The target was an IS110 family transposase.

Target sequence: MHKDTDPAVIVGIDTHADTHHLAVITSYGRPLVDLKIPATPAGYRQALDTITKYPRVDKVGIECTGSYGAGITREFTAAGYRVVEVNRPNKFDRRRQGKTDQFDAYVAAEAVLSGRATAIPKSNDGLVQSLRVLRTTRTSAVRDRTATINQITTMLVAGPDNLREKYRGLTTAKLITTLAATRPPAEPITASESTAVALRLLARRYKFLNEQATDLTHQITRLLKEHAPALMDVYGAGPDSIAQLLITAGDNPERLRSERHFAALAGASPIPASSGKTNRHRLNRGGDRQANSALHRIILVRMHYEQRTRDYVERRIDEGKSKREIMRCLKRYLARELFPLIVATLKPVQSRSSA

Starting minibinder: MLSEDDRELLEKVRDLLRRRGFNFAKFRISSLLRSQRNNKDLEEELGFIFKFLLETAPDEIDEDEEVQDFFFELSSVFFRKGFFFFFFDFF

Backbone model:
């Protein structure tokens, strides 16, 4: 029977397309075992069988968790181990000590032991991965749609006077619809004709990208209604904002231990030093900034359409509070509101076999 | 139609956008200030500008208090006009 007094071990895994190498060290850095496995489900089970002999595994450091190591990362995470991502070793260290998969596995374990490897792998399965793929594609379509309207605007501002006057006064939506329906010459000769051809093509591109963004929003909405209905009931929270918050939270599960940790993850805590200072320890991952933006967008909707939020803002202004302080407070309250719903949505659900 | 208060606020927003290098959004606000629109068209175009700004400046919202104030003030035009957000599905 193994007891809590047994020393913890650390596992390092070097990954390649067809094989992986696993190494186990003590908490003081002494080698215990290593083995080579095929990069297959059977190999992953062999790796798990090897480390289950150790009653206390602190962390498992895996190289390339999003690529070559994705499969073994999934298996070890599902088995309940704490996986951290290991970056490839320094080139000087590898050249000086030779290059073997066995050596690299021990280096991965040592990176975990020393605290150099702390990054949590992104989830590649389930709801979070589905949302990430759909939202990433939607974000690209939205970015390209924005670039397209910028091009249309630039051509109209700097283009032939007759075209600019023809479309003056239209809303942006009406402009797109009108330009897409034009019939410029098939073989333009003048600059004005060539501009008309380009404007039609850009307007049609805008519509196509808009359709993609809409379709992707519908797919995200369907998944959220099925898997996160309580979040979909949060006033002011739309499918894009909810998806981003779930992606950020799902990519940072250790930051969901308390409401305070989640608020910090979403940038809803005071940020006295991050503005105007270069501090690498305070550089946020892209998800942190996008999560904060999601909170901000929810608050903007609430400030216009939710009576309790409007009453709060009016009261705080009467008390002499700044707009910045009010927004910061609203984001903190929102993070408190969202935290239990996000945790409930991301809580592991036991697999149910009902054949 | 924009009220005199709304026009003054949008002029302040345009000046902030100029200082921050958001020239496309500045251009759209300048166009809005010059044009006459019925309330439906006004709501639609302000909604487009708002959505565009949120798409182009998401990182600045977290890091720059002046940009945060800008979004807060821009949203107040929607509130005073009673405009509904056409781009709700974006959020």
């Amino acid at each position: 029977m193994h007891k809590d007094t047994d020393p913890a071990v650390i596992v390092g895994i070097d990954t390649h397309a067809d094989t992986h190498h696993l190494a186990v060290i003590t908490s003081y850095g002494r080698p215990l075992v290593d083995l080579k496995i095929p990069a297959t489900p059977a190999g992953y089970r062999q790796a798990l069988d090897t480390i289950t002999k150790y009653p206390r595994v602190d962390k498992v450091g895996i190289e390339c968790t999003g690529s070559y190591g994705a499969g073994i990362t999934r298996e070890f995470t599902a088995a309940g181990y704490r996986v951290v991502e290991v970056n490839r070793p320094n080139k000087f260290d590898r050249r000086r000590q030779g290059k073997t998969d066995q050596f690299d596995a021990y280096v991965a374990a040592e990176a975990v032991l020393s605290g150099r490897a702390t990054a949590i792998p992104k989830s590649n399965d389930g709801l979070v991965q589905s949302l990430r793929v759909l939202r990433t594609t939607r974000t690209s379509a939205v970015r390209d749609r924005t670039a397209t309207i910028n091009q249309i605007t630039t051509m109209l501002v700097a283009g032939p006077d007759n075209l600019r006057e023809k479309y003056r006064g239209l809303t942006t939506a009406k402009l797109i619809t009108t330009l897409a329906a034009t019939r410029p010459p098939a073989e333009p000769i003048t600059a004005s004709e060539s501009t008309a051809v380009a404007l039609r093509l850009l307007a049609r591109r805008y519509k196509f990208l808009n359709e993609q963004a809409t379709d992707l929003t519908h797919q995200i909405t369907r998944l959220l209604k099925e898997h996160a209905p309580a979040l979909m009931d949060v006033y002011g929270a739309g499918p894009d904002s909810i998806a981003q918050l779930l992606i950020t939270a799902g990519d940072n599960p250790e930051r969901l231990r308390s409401e305070r940790h989640f608020a910090a993850l979403a940038g809803a805590s005071p940020i006295p030093a991050s503005s105007g200072k270069t501090n690498r320890h305070r550089l946020n991952r892209g998800g942190d900034r996008q999560a904060n933006s999601a909170l901000h967008r929810i608050i903007l909707v609430r400030m216009h359409y939710e009576q309790r939020t409007r009453d709060y803002v009016e009261r705080r202004i009467d008390e002499g509070k700044s707009k910045r302080e009010i927004m910061r407070c609203l984001k903190r309250y929102l993070a408190r509101e969202l935290f239990p719903l996000i945790v409930a949505t991301l809580k592991p659900v036991q697999s149910r076999s009902s054949a | 139609m924009l009220s005199e208060d709304d026009r003054e606020l949008l002029e302040k927003v345009r000046d902030l956008l100029r200082r921050r290098g958001f020239n496309f959004a500045k251009f759209r606000i300048s166009s809005l200030l010059r044009s006459q629109r019925n309330n439906k068209d006004l709501e639609e175009e302000l909604g487009f500008i708002f959505k565009f700004l949120l798409e182009t400046a998401p990182d600045e919202i977290d890091e720059d208090e002046e940009v945060q104030d800008f979004f807060f003030e821009l949203s107040s035009v929607f509130f005073r006009k009673g405009f509904f957000f056409f781009f709700f599905d974006f959020f």

All structures and effects on binding described here were predicted by computer, not measured.

## Design 1: F48L/E65K

In the starting binder, which served as the first reference, F48 rested on target T172, while E65 formed salt bridges with target R324 and R328. What F48L/E65K did to predicted binding was weaken it severely, and the pair was dropped. The variant could not be placed reliably on the target. A smaller side chain at 48 or a lysine facing arginines could each have been responsible.

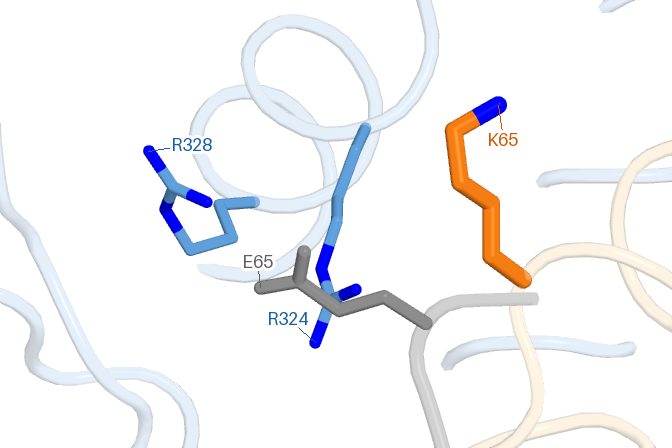
E65K beside target R324 and R328, with the old side chain gray, the new one orange and target residues blue. In every panel, a dashed line is a polar contact in that particular model; a bond that most other predictions lack is treated as absent in the text.

## Design 2: F52Y

Binder F52, in helix 3, lay against target T146. With F52Y, predicted binding came out stronger than for the reference, and this design took its place. Y52 kept the T146 contact, reached target I149 and hydrogen-bonded to target N150. The added hydroxyl probably supplied a partner for the asparagine amide without sacrificing ring packing. Nearby, binder E44 gained a hydrogen bond to target T171.

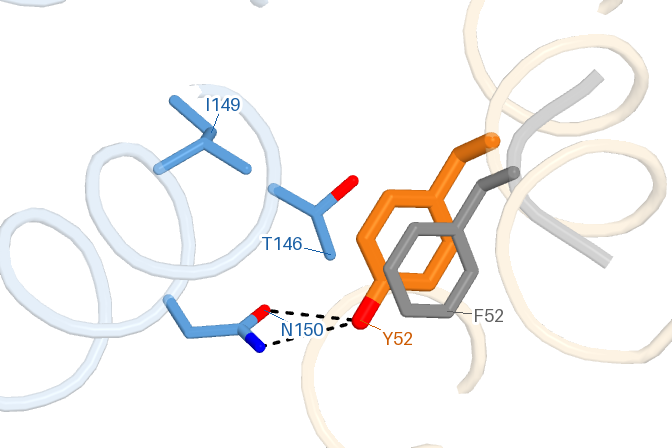
F52Y with target T146, I149 and N150.

## Design 3: E44D/E65D

Binder E44 hydrogen-bonded to target T171 and touched A173, while binder E65 paired with target R324. So, E44D/E65D versus the reference: they were predicted to bind about the same, and the reference stayed. D65 kept the salt bridge, but the shorter D44 had no lasting contact, suggesting that the bond from E44 was dispensable.

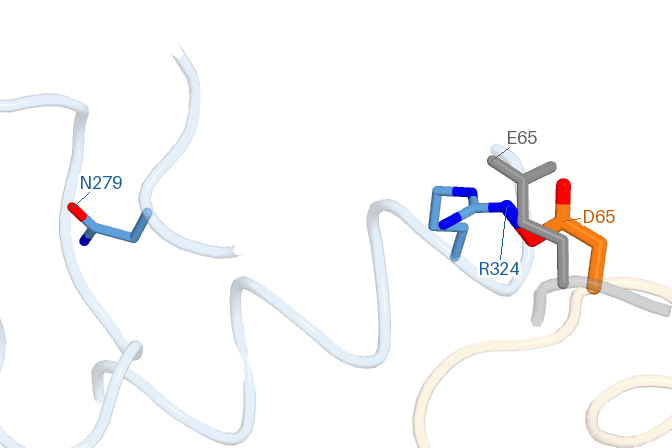
E65D with target N279 and R324.

## Design 4: R28L/F84V

Binder R28, in helix 2, hydrogen-bonded to target T172 and the L170 backbone. Binder F84, in helix 5, leaned on target Y305. Once the binder acquired R28L/F84V, the complex was expected to be far less stable, so neither mutation was kept. No dependable pose emerged. A leucine side chain cannot replace arginine's hydrogen bonds, and valine offers less surface than phenylalanine, but this pair could not separate those effects.

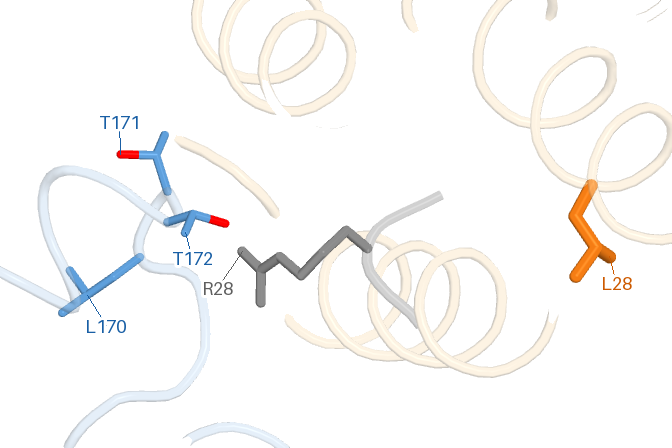
R28L laid onto the reference pose, with target L170, T171 and T172.

## Design 5: F48R/S75L

Binder F48 sat against target T172, I176 and Y206, and binder S75, in helix 4, hydrogen-bonded to target H304. The prediction classed F48R/S75L as strongly affinity-reducing, and it was discarded. The binding arrangement was too uncertain to read contacts from. Putting a charge into a largely nonpolar patch may have been costly, as may removing the serine hydroxyl.

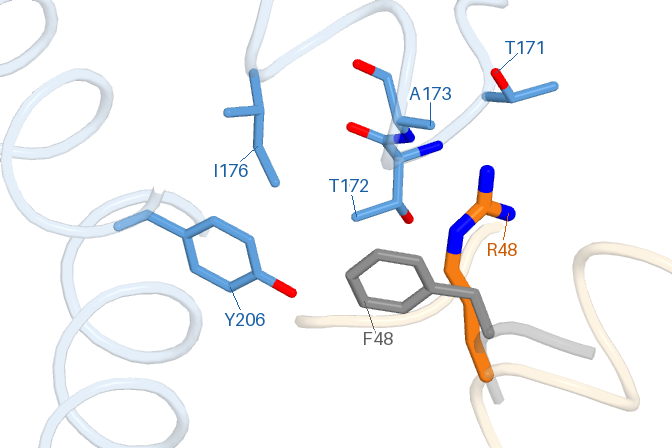
F48R laid onto the reference pose, with target T172, I176 and Y206.

## Design 6: R28I

This time binder R28, the hydrogen-bond partner of target L170 and T172, changed alone. According to the prediction, R28I made the binder worse at holding the target, so arginine stayed. I28 only grazed T172, and binder F48 lost its contact with target I176. The site seemed to favor a long hydrogen-bond donor over an aliphatic side chain, which also fitted design 4.

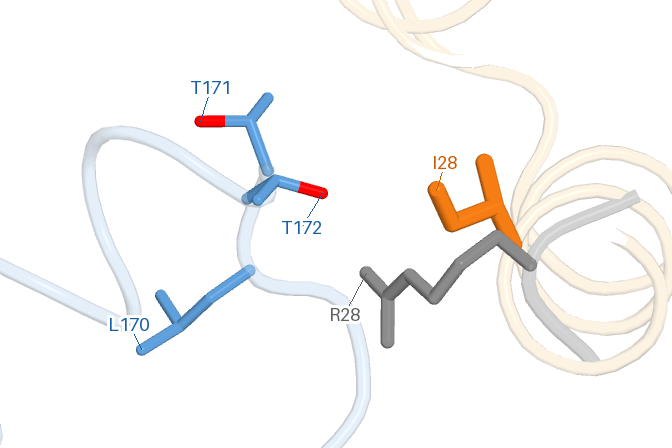
R28I with target L170, T171 and T172.

## Design 7: E44L/F83L

Binder E44 contacted target T171 and A173, while F83, in a binder loop, only brushed target Y305. What E44L/F83L did to computed binding was weaken it greatly, and the reference was retained. Neither leucine found a steady partner, and the binder shifted, gaining contacts such as its L54 against target R297 but losing the bond from its R28 to target T172. Since design 3 had tolerated losing the E44 contacts, that loss alone seemed a poor explanation. The shift may have mattered more, though which mutation caused it was unclear.

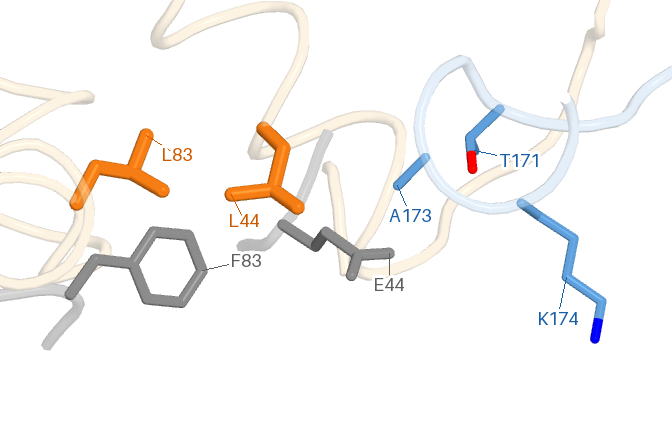
E44L/F83L with target T171, A173 and K174.

## Design 8: R37F

R37, in the loop between binder helices 2 and 3, hydrogen-bonded to the backbone of target G169. With R37F, modelled binding came out stronger, making this the new reference. F37 gave up the hydrogen bond and settled against target G169 and L170. Glycine leaves the backbone accessible, so a flat ring probably covered this target loop better than a flexible arginine did.

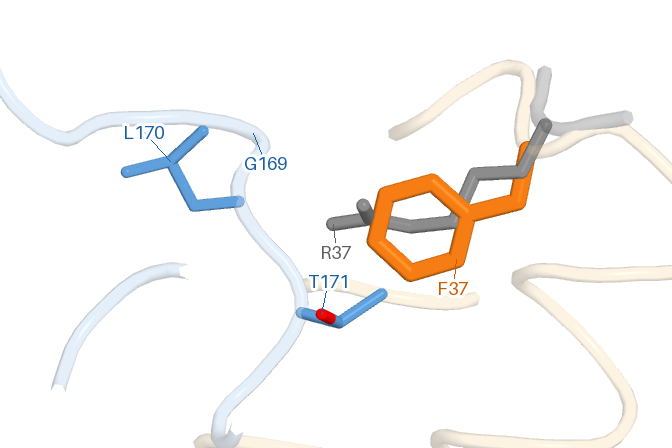
R37F with target G169, L170 and T171.

## Design 9: E65D

Binder E65, in helix 4, now touched target R324 without a salt bridge. So, E65D versus the reference: predicted binding was about equal, and the mutation was not adopted. D65 still reached R324. As in design 3, the length of this acidic side chain seemed to matter little.

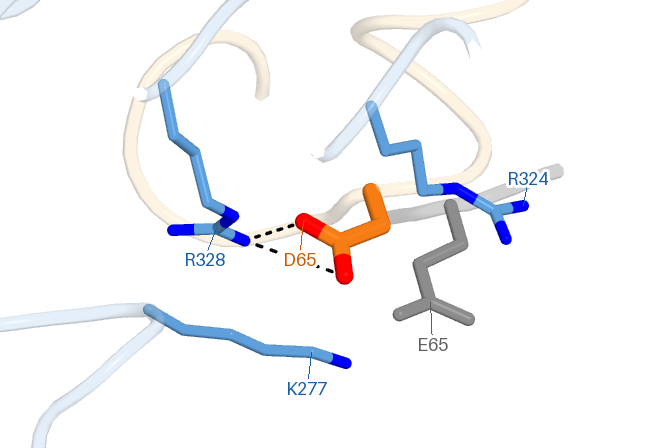
E65D with target K277, R324 and R328.

## Design 10: F37Q

The ring of binder F37 covered target G169 and L170. When the binder took on F37Q, the complex was predicted to be less stable, so F37 stayed. Q37 hydrogen-bonded to the G169 backbone, just as arginine had. Both polar residues fell short of phenylalanine, suggesting that packing was worth more at this position than that bond.

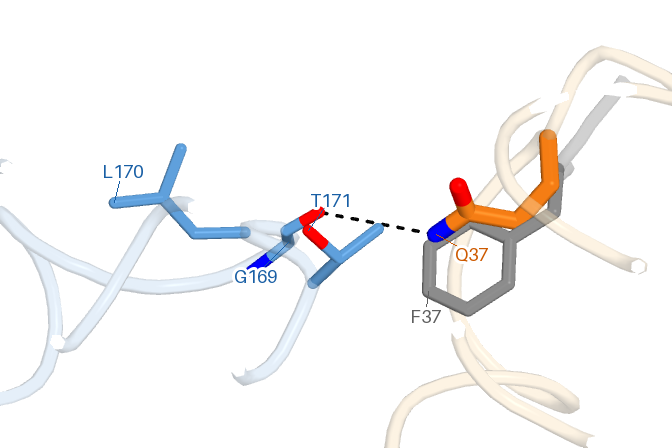
F37Q with target G169, L170 and T171.

## Design 11: S31N/P58V

Binder S31, in helix 2, had no consistent target contact, and P58, in helix 3, just skimmed target S293. S31N/P58V was classed as affinity-enhancing in the prediction and became the reference. N31 hydrogen-bonded to the backbones of target G169 and L170, whereas V58 remained as marginal as the proline. The longer reach of asparagine was a plausible explanation, but neither mutation was tried alone, so the gain belonged to the pair.

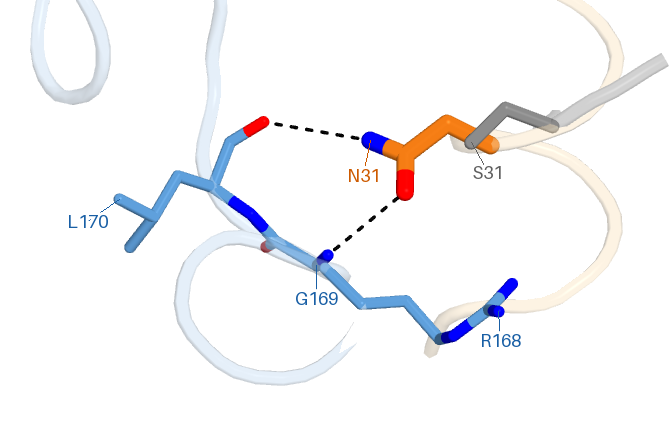
S31N with target R168, G169 and L170.

## Design 12: F79Y

Binder F79, in helix 4, lay against target H304 and R310. According to the prediction, F79Y made the binder no better or worse at holding the target, and it was left out. Y79 stayed on H304 but lost R310. Unlike at position 52, the hydroxyl found no hydrogen-bond partner on the target, which may be why it added nothing.

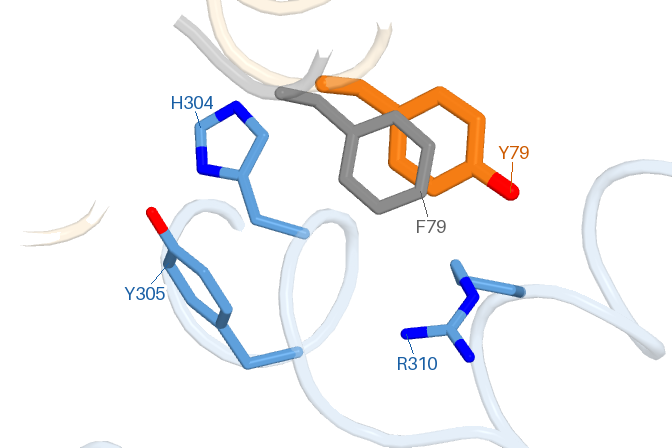
F79Y with target H304, Y305 and R310.

## Design 13: F37L/S76L

Binder F37 now spanned target G169, L170 and T171, while binder S76 lightly touched target H304. The predicted effect of F37L/S76L was to weaken binding, and both mutations were dropped. L37 kept only T171, and L76 reached target I317. Binder N31 also traded its backbone hydrogen bonds for a bond to target R168. The ring may have helped seat its neighbors on this loop, although S76L could have contributed to the decline.

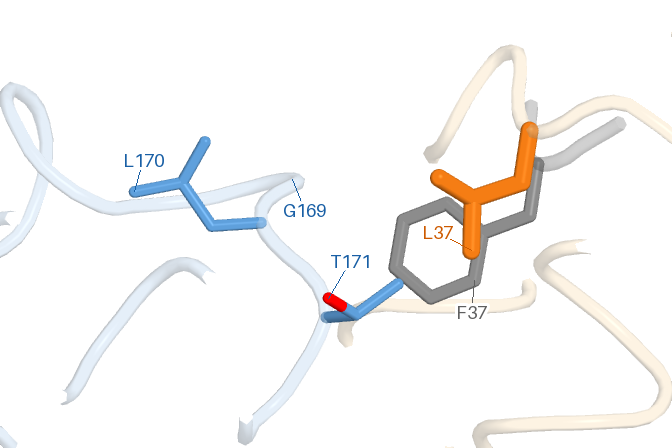
F37L with target G169, L170 and T171.

## Design 14: F84K

Binder F84 rested on target Y305. With F84K, computed binding came out about equal to the reference, which was kept. K84 made no persistent contact, but binder F85 picked up target V301 and Y305 and may have compensated. This tolerance pointed toward R28L as the larger problem in design 4, though valine at 84 was never tried alone.

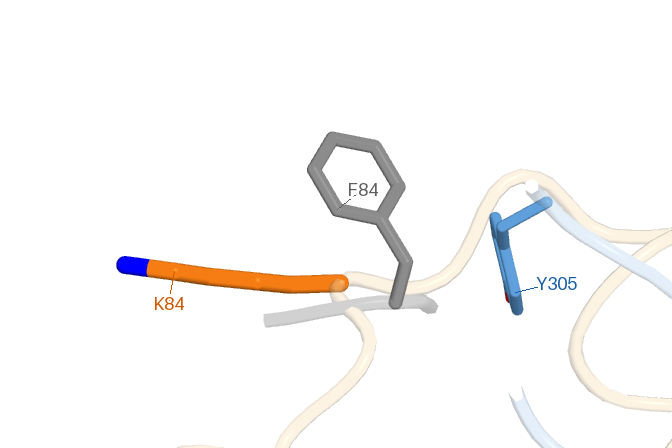
F84K with target Y305.

## The final design and what the target favored

Design 11 was the best overall. It carried S31N/R37F/F52Y/P58V and was predicted to bind far better than the starting binder, with a confidently modelled interface.

Final sequence: MLSEDDRELLEKVRDLLRRRGFNFAKFRISNLLRSQFNNKDLEEELGFIFKYLLETAVDEIDEDEEVQDFFFELSSVFFRKGFFFFFFDFF

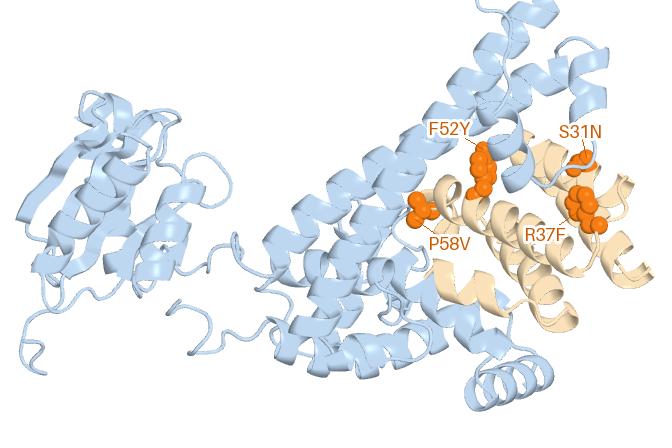
The whole final complex, with the target pale blue, the binder pale orange and the side chains changed by S31N/R37F/F52Y/P58V as orange spheres.

The predictions favored close coverage of the target stretch from G169 to T172. On the binder, that meant an aromatic ring at 37 and a hydrogen-bonding arginine at 28, alongside an asparagine at 31 whose benefit was seen only together with V58. Binder D41 and E45 added a salt bridge to target K174 and hydrogen bonds to target T172, respectively. Against the target helix bearing T146, I149 and N150, tyrosine was preferred at binder position 52, where it could both pack and hydrogen-bond.

Elsewhere, binder acids E55, D62, E63, D69 and E73 paired with target arginines and lysines, and binder F72, F87 and F91 covered the target region from R297 to Y305. These were never mutated, so their importance was inferred from contacts alone. The binder tolerated aspartate at 44 and 65, tyrosine at 79 and lysine at 84.

The predictions argued most directly against an aliphatic residue at binder position 28 or a polar one at 37. They also favored keeping the ring at 48, an acid at 44 and 65, serine at 75 and 76, and phenylalanine at 83, though those cautions came only from paired mutations.